Q: What chemical problem does this site pose?

A: The target, N-acetyltransferase GCN5 from Brochothrix campestris, presents a helix end and a loop-rich tail where charged side chains, greasy ones and exposed backbone lie side by side. An antibody Fv must accommodate all three. The structures and outcomes here are computed predictions about the interface, not measurements.

Q: The target sequence is: MEFDQQTIDEAIYVCEKRGRIIGFISVYLPDKFVHHLYVDQVEKGRGVGRALLQTVIDLIDEPISLKCVCQNETALRFYKQLGWKSVSIGHDESSYCLLKYFKNTLTEER

The starting Fv is: VH: EVQLVESGGGLVQPGGSLRLSCAASGFTLSKYFMSWVRQAPGKGLEWVSVINKKGYTKYADSVKGRFTISRHNSKNTLYLQMNSLRAEDTAVYYCARFDRSKYVWGQGTTVTVSS VL: DIVMTQSPSFLSASVGDRVTITCRASQGTDNWLAWYQQKPGKAPKLLIYADDILQSGVPSRFSGSGSGTEFTLTISSLQPEDFATYYCQQTDRNQVMTFGQGTKLEIK

This is the structural model for those sequences.
């Protein structure tokens, strides 16, 4: 129920396995900002997080943003390996890295 | 296992033509940006050309108008057609795949342009 | 066009030394930087990608750092097998690859 109050103007995408939700991602559309990325503990390491992020990348125009606590080296490596780039450091309750995804493009030009 | 295997190199006279091939395995070539990179003997690495997922291409100025990058999706093979070859085109030619944040390289094929 | 400038172009060092190679880009931001090792007669071997991520199988004595227009490859304790030529490489959004001129690392 708290979920709905945090998702006003949000797009939510879910990953299901046998009718059970095993992960979800939410994007605040006005800012193109990923607010939540959740993967069920049992399903971690099986590509669910990558699939959810790819869904957002496929559907939302660049640049897309997220934040990650700077001390979470595992998550930072995960995002960087998927092509997200750290662009700044901010401070909230703790230090966070602002990450952005920029789509690679090549248009017809001779 | 992702693999790229270049072939088609050899000795050719100036003004000649040669087609290089890069056979891809372990992935679908048309889903990635694919590139050719070359290295002349004793020199550094030089980007040659790129083809994107939709088939759009770009070339280094030194080869523009003479070289054509292409691919055959059902053969999962990248090509470099090289025309009007010059001595300065002598190099080892590599194909490379870009995947989100890094390149995977082949082992190269050698082109020698000499009288 | 982006120009990548490595320094130094040549470096002489002893086993056990800490070695630093710098790469500067003429334009910055939104580019992915990689570091490669190349030995004579061999294809380039990826060491570092996405600015600072160590490629699988590469020894932890290699590390990458930097952002924007200035990047550094560090070898914390040089080993005999590390004598080679090193290249930095940047990619723009059109996947045009640009390489530094190389740094030849030789035994002192």
């Amino acid at each position: 129920m708290e979920f709905d109050q945090q998702t006003i103007d949000e797009a939510i995408y879910v990953c299901e396995k046998r009718g059970r939700i095993i992960g979800f991602i939410s994007v605040y559309l006005p800012d193109k900002f990923v607010h939540h990325l959740y993967v069920d503990q049992v399903e971690k390491g099986r590509g669910v997080g990558r699939a959810l992020l790819q869904t957002v990348i496929d559907l939302i125009d660049e640049p897309i943003s997220l934040k990650c606590v700077c001390q979470n080296e595992t998550a930072l490596r995960f995002y960087k390996q998927l092509g997200w780039k750290s662009v700044s450091i901010g401070h909230d309750e703790s230090s966070y890295c602002l990450l952005k995804y920029f789509k690679n493009t090549l248009t017809e030009e001779r | 296992e992702v693999q790229l295997v270049e072939s088609g190199g050899g000795l050719v006279q100036p003004g000649g033509s040669l087609r290089l091939s890069c056979a891809a395995s372990g992935f679908t070539l048309s889903k990635y940006f694919m590139s050719w990179v070359r290295q002349a003997p004793g020199k550094g690495l030089e980007w040659v050309s790129v083809i994107n997922k939709k088939g759009y291409t770009k070339y280094a100025d030194s080869v523009k108008g003479r070289f054509t990058i292409s691919r055959h999706n059902s053969k999962n093979t990248l090509y470099l057609q090289m025309n009007s070859l010059r001595a300065e085109d002598t190099a080892v030619y590599y194909c490379a795949r870009f995947d989100r944040s890094k390149y995977v390289w082949g082992q190269g094929t050698t082109v020698t342009v000499s009288s | 066009d982006i120009v990548m400038t490595q320094s130094p172009s040549f470096l002489s060092a002893s086993v056990g030394d800490r070695v630093t190679i710098t790469c500067r880009a003429s334009q910055g931001t939104d580019n992915w930087l990689a570091w490669y090792q190349q030995k004579p007669g061999k294809a380039p071997k990826l060491l570092i990608y996405a600015d600072d991520i160590l490629q699988s199988g590469v020894p932890s004595r290699f590390s990458g750092s930097g952002s924007g227009t200035e990047f550094t490859l560090t070898i914390s304790s040089l080993q005999p097998e590390d004598f080679a030529t090193y290249y930095c490489q940047q990619t723009d959004r059109n996947q045009v690859m640009t390489f530094g001129q190389g740094t030849k690392l030789e035994i002192k």

How are residues named?

A: Numbering is sequential along each chain. Antibody residues are marked heavy-chain or light-chain, and the rest belong to the target. Each mutant is built on the running best and compared with it.

Q: What does heavy-chain N52M do?

A: This CDR-H2 asparagine rests against L106 and hydrogen-bonds to its backbone. The mutant is a predicted loss, with no reliable binding pose. Methionine probably cannot replace that short polar link.

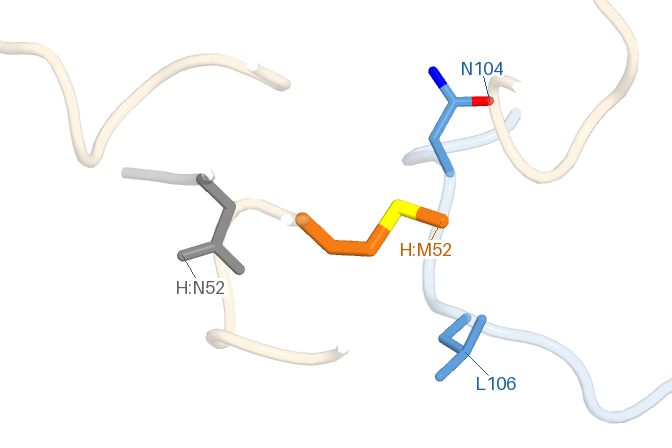
Heavy-chain N52M near target N104 and L106, with the old side chain gray, the new one orange and the target blue. Each close-up shows one of several predicted models, with close polar atoms joined by dashes; the text goes by what most predictions agree on, which may be fewer bonds.

Q: And heavy-chain R100V + light-chain A50G?

A: The CDR-H3 arginine touches L82 near the like-charged R50, and the CDR-L2 alanine grazes K80. A loss is predicted, and the pose is uncertain. Removing the repulsion is apparently not enough in this pair.

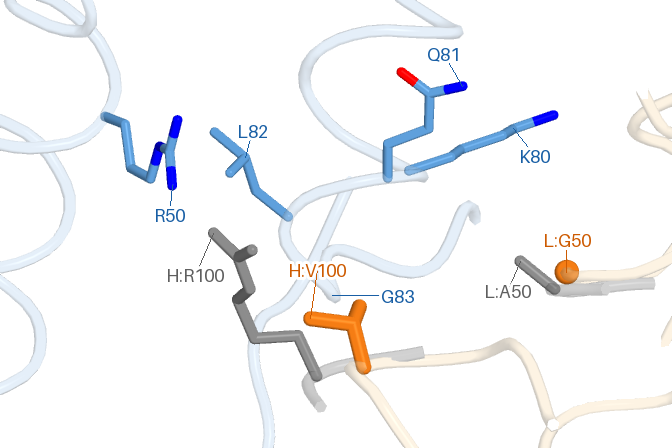
Heavy-chain R100V + light-chain A50G with target R50, K80 and L82.

Q: What about light-chain D51S + I53Y?

A: In CDR-L2, the aspartate brushes K85 while the isoleucine lies against R77, K80 and Q81. Again the prediction is a loss, without a dependable pose. Tyrosine may be too bulky against the helix, though either substitution could be responsible.

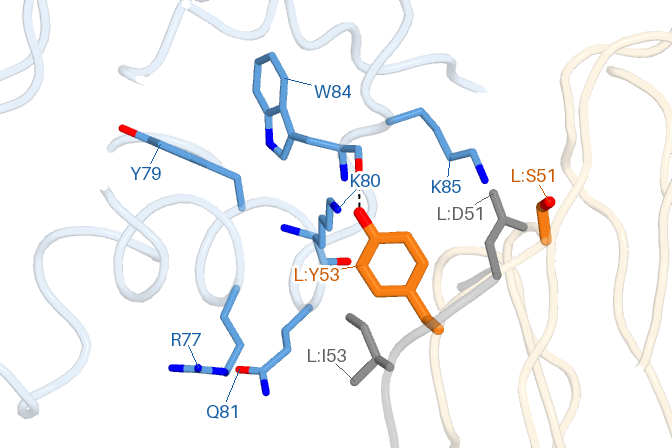
Light-chain D51S + I53Y with target R77, K80, Q81 and K85.

Q: How does heavy-chain R100Q + S101P fare?

A: The arginine still sits near R50, and the serine hydrogen-bonds to the Q81 backbone. This pair brings a predicted gain and becomes the running best. Glutamine bonds to the backbone of G83 and F102 and leans on Y101, while proline covers G83. Trading repulsion for backbone bonds plausibly outweighs the lost links to Q81 and E62.

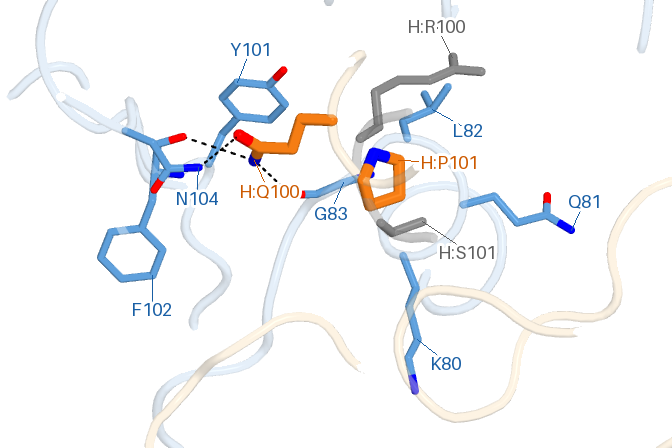
Heavy-chain R100Q + S101P with target G83, Y101 and F102.

Q: What happens with heavy-chain K53E + light-chain Q95L?

A: The CDR-H2 lysine has no stable contact, and the CDR-L3 glutamine touches N104. The predicted gain carries both substitutions forward. Glutamate hydrogen-bonds to N104, heavy-chain N52 now does too, and leucine keeps the packing. Better pairing of the N104 amide may explain it, although neither substitution is isolated.

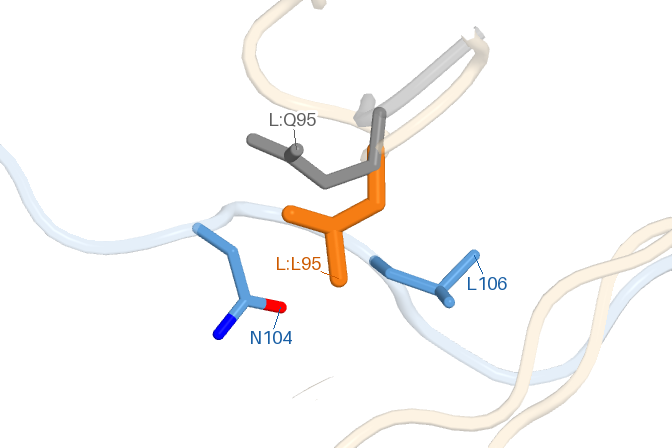
Light-chain Q95L beside target N104 and L106.

Q: And heavy-chain F33A?

A: This CDR-H1 ring presses against N104. Removing it gives a predicted gain, so alanine joins the running best. It makes no lasting contact, and a few light-chain contacts disappear. The ring may have crowded N104, but the contacts do not explain the result.

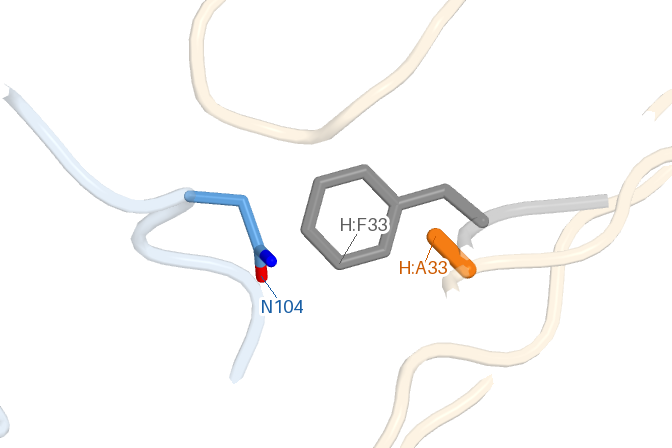
Heavy-chain F33A beside target N104.

Q: What of heavy-chain P101S + light-chain N94S?

A: Proline covers G83, and the CDR-L3 asparagine hydrogen-bonds to T105. A large predicted loss follows. The heavy-chain serine regains the Q81 backbone, but heavy-chain Q100 loses both backbone bonds, and the light-chain serine scarcely reaches T105. Proline may hold its neighbor in position.

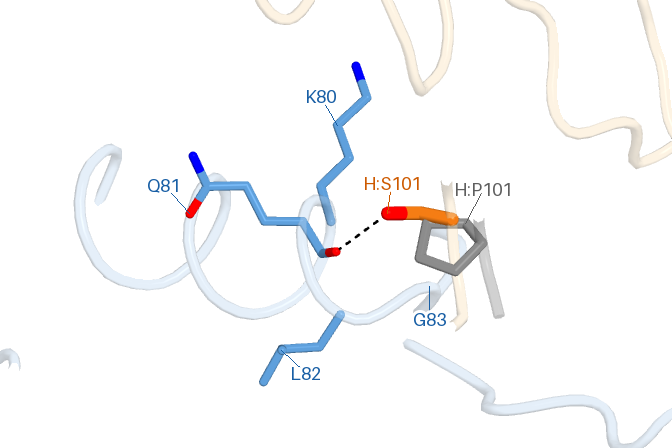
Heavy-chain P101S with target Q81, L82 and G83.

Q: Does light-chain L95M matter?

A: Leucine contacts N104 and L106. The prediction is essentially unchanged, and leucine stays. Methionine retains the N104 contact, suggesting that a similarly sized nonpolar side chain serves.

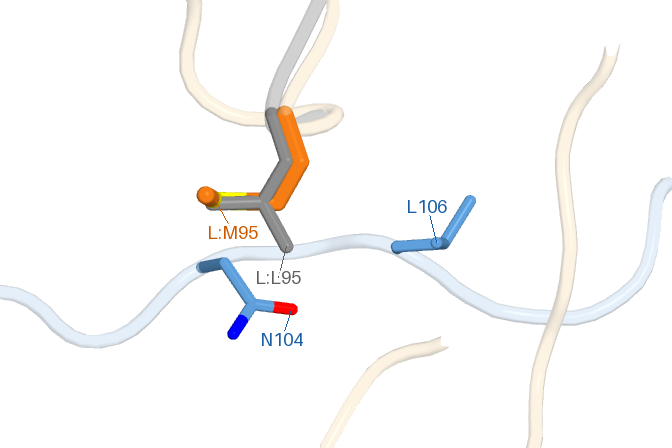
Light-chain L95M with target N104 and L106.

Q: How about heavy-chain K58F + light-chain W32K?

A: The CDR-H2 lysine lies along L106, and the CDR-L1 tryptophan covers G83 and K85. The predicted loss is large, and no trustworthy pose emerges. Replacing a broad ring with a positive charge near K85 is a plausible cause, though phenylalanine may contribute.

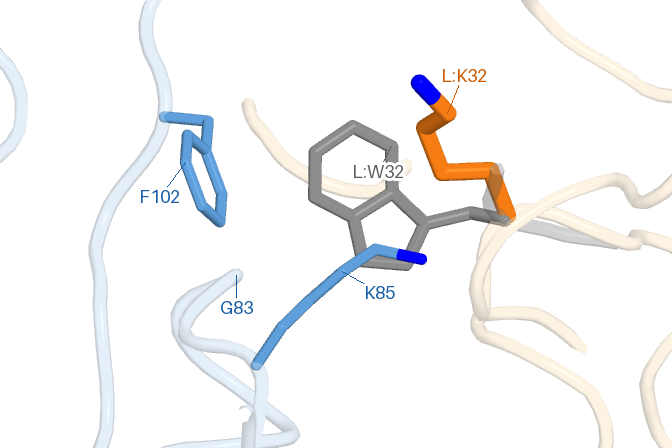
Light-chain W32K, laid onto the earlier pose, with target G83, K85 and F102.

Q: And heavy-chain K58I + light-chain R93D?

A: The lysine touches L106, while the CDR-L3 arginine rests on F102 and bonds to T105 through its own backbone. There is no clear predicted change, so neither is kept. Isoleucine touches L106 and R110. Aspartate gives up F102 but preserves the T105 bonds, probably because they need no particular side chain.

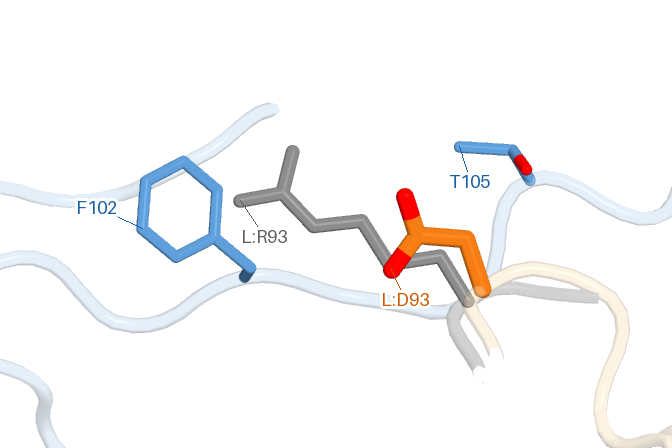
Light-chain R93D with target F102 and T105.

Q: What does heavy-chain N52K + light-chain N94I do?

A: The heavy-chain asparagine bonds to N104 and the L106 backbone, and the light-chain one to T105. The result is a large predicted loss. The pose shifts, leaving lysine against T105 and isoleucine against E109, with those hydrogen bonds gone. The two amides probably help keep the tail aligned.

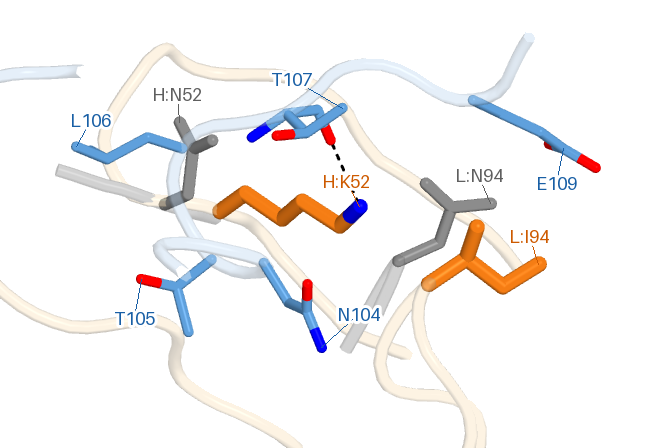
Heavy-chain N52K + light-chain N94I with target N104, T105, L106 and E109.

Q: And heavy-chain T57L + light-chain L95Y?

A: The CDR-H2 threonine skims L106 and E109, and the leucine contacts N104 and L106. This mutant suffers a large predicted loss. The new leucine remains peripheral, tyrosine keeps only N104, and light-chain packing on G83 and Q81 disappears. The bigger ring may displace the light chain.

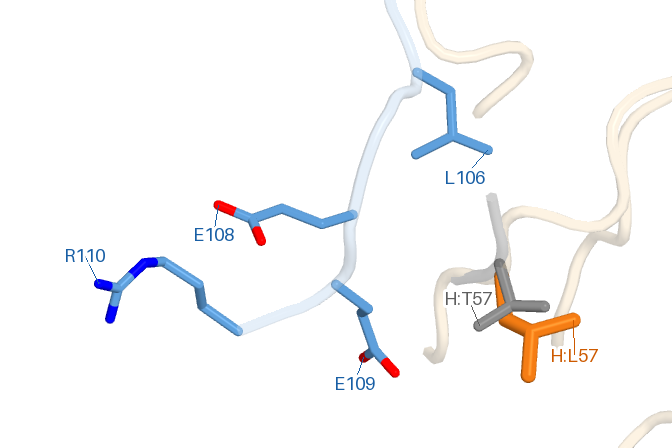
Heavy-chain T57L with target L106, E108 and E109.

Q: What about heavy-chain E53Y + light-chain A50L?

A: Glutamate bonds to N104, and alanine now sits against K80. The predictions show a large loss and no settled pose. Losing the carboxylate, crowding K80, or both could account for it.

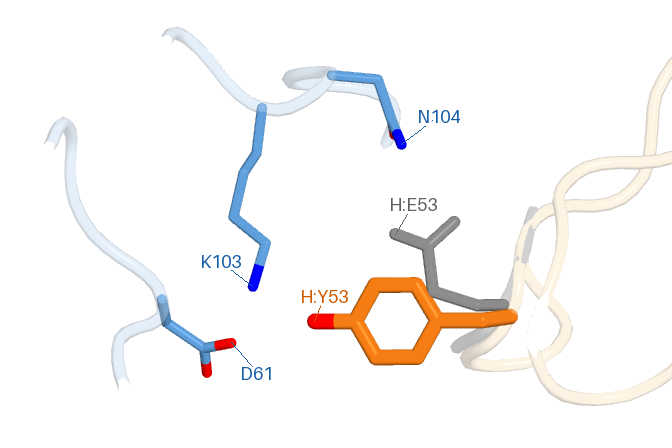
Heavy-chain E53Y, laid onto the earlier pose, with target D61, K103 and N104.

Q: How does heavy-chain K31D + P101G fare?

A: The CDR-H1 lysine has no regular partner, and proline covers G83. The pair is a predicted loss. Neither new residue holds a contact, and the heavy-chain K54 salt bridge to D61 disappears. Glycine may loosen CDR-H3, as serine might have.

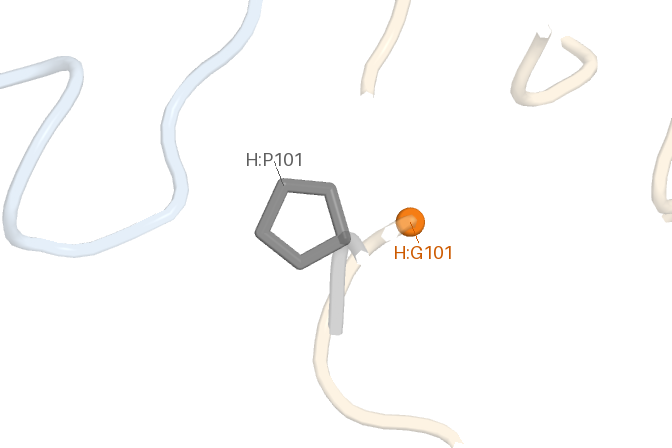
Heavy-chain P101G, with the old binder laid onto the new pose and no target residue close enough to draw.

Q: And heavy-chain N52D + light-chain N31Y?

A: The heavy-chain asparagine bonds to N104 and L106, while the CDR-L1 one just reaches K85. A predicted loss results. Tyrosine adds hydrogen bonds with K85 and N104, but aspartate loses both of its own, and heavy-chain E53 releases N104. Like methionine and lysine, aspartate seems unable to reproduce the amide's pairing.

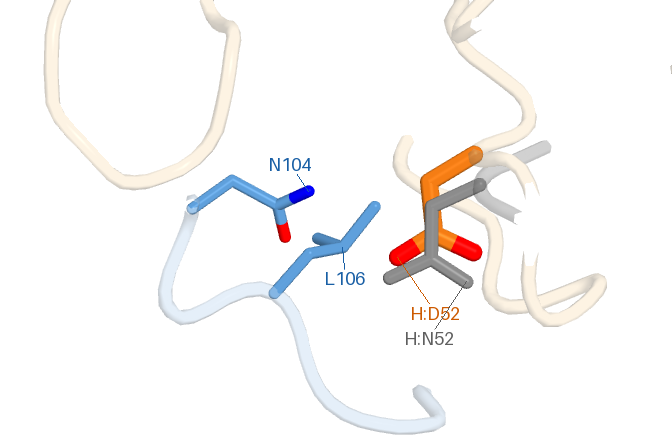
Heavy-chain N52D with target N104 and L106.

Q: What does light-chain D30G do?

A: This CDR-L1 aspartate bonds to K85 through its own backbone. The prediction holds level, and aspartate stays. Glycine makes the same bond, so the side chain appears dispensable.

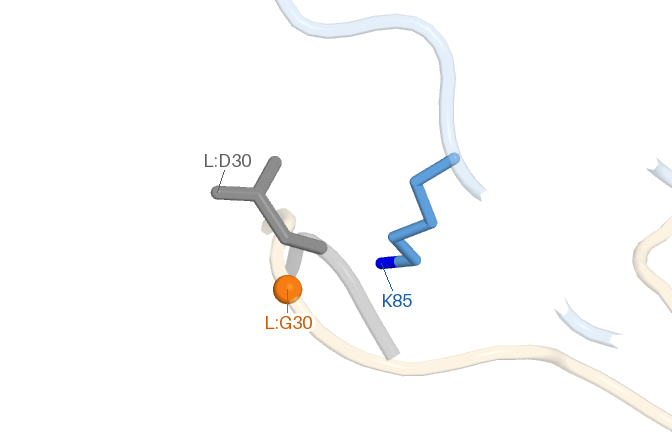
Light-chain D30G beside target K85.

Q: Which design is best overall?

A: Heavy-chain F33A + K53E + R100Q + S101P with light-chain Q95L is a large predicted gain over the start, with a moderately confident interface. Its sequence is: VH: EVQLVESGGGLVQPGGSLRLSCAASGFTLSKYAMSWVRQAPGKGLEWVSVINEKGYTKYADSVKGRFTISRHNSKNTLYLQMNSLRAEDTAVYYCARFDQPKYVWGQGTTVTVSS VL: DIVMTQSPSFLSASVGDRVTITCRASQGTDNWLAWYQQKPGKAPKLLIYADDILQSGVPSRFSGSGSGTEFTLTISSLQPEDFATYYCQQTDRNLVMTFGQGTKLEIK

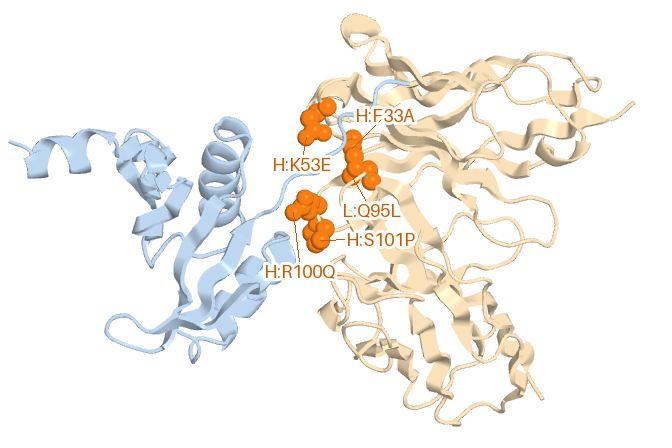
The final complex, with the target pale blue, the binder pale orange and the changed side chains as orange spheres.

Q: What does this target want from a binder?

A: The predictions favor precise hydrogen bonding to its tail: heavy-chain N52 and E53 at N104, light-chain N94 at T105, and neutral heavy-chain Q100, beside P101, at the backbone of G83 and F102. They favor a small residue at heavy-chain 33 and leucine or methionine at light-chain 95. Light-chain W32 covers G83, and heavy-chain Y56 covers L106. Salt bridges join heavy-chain K54 to D61, heavy-chain D99 to R50, and light-chain D52 to K80, though none is tested directly. Light-chain 30 and 93 appear tolerant because they bond through backbone.

The predictions argue against replacing heavy-chain N52. Less certainly, since the evidence comes from paired substitutions, they disfavor positive charge near R50 or K85, a flexible residue at heavy-chain 101, and extra bulk at light-chain 50, 53 or 95.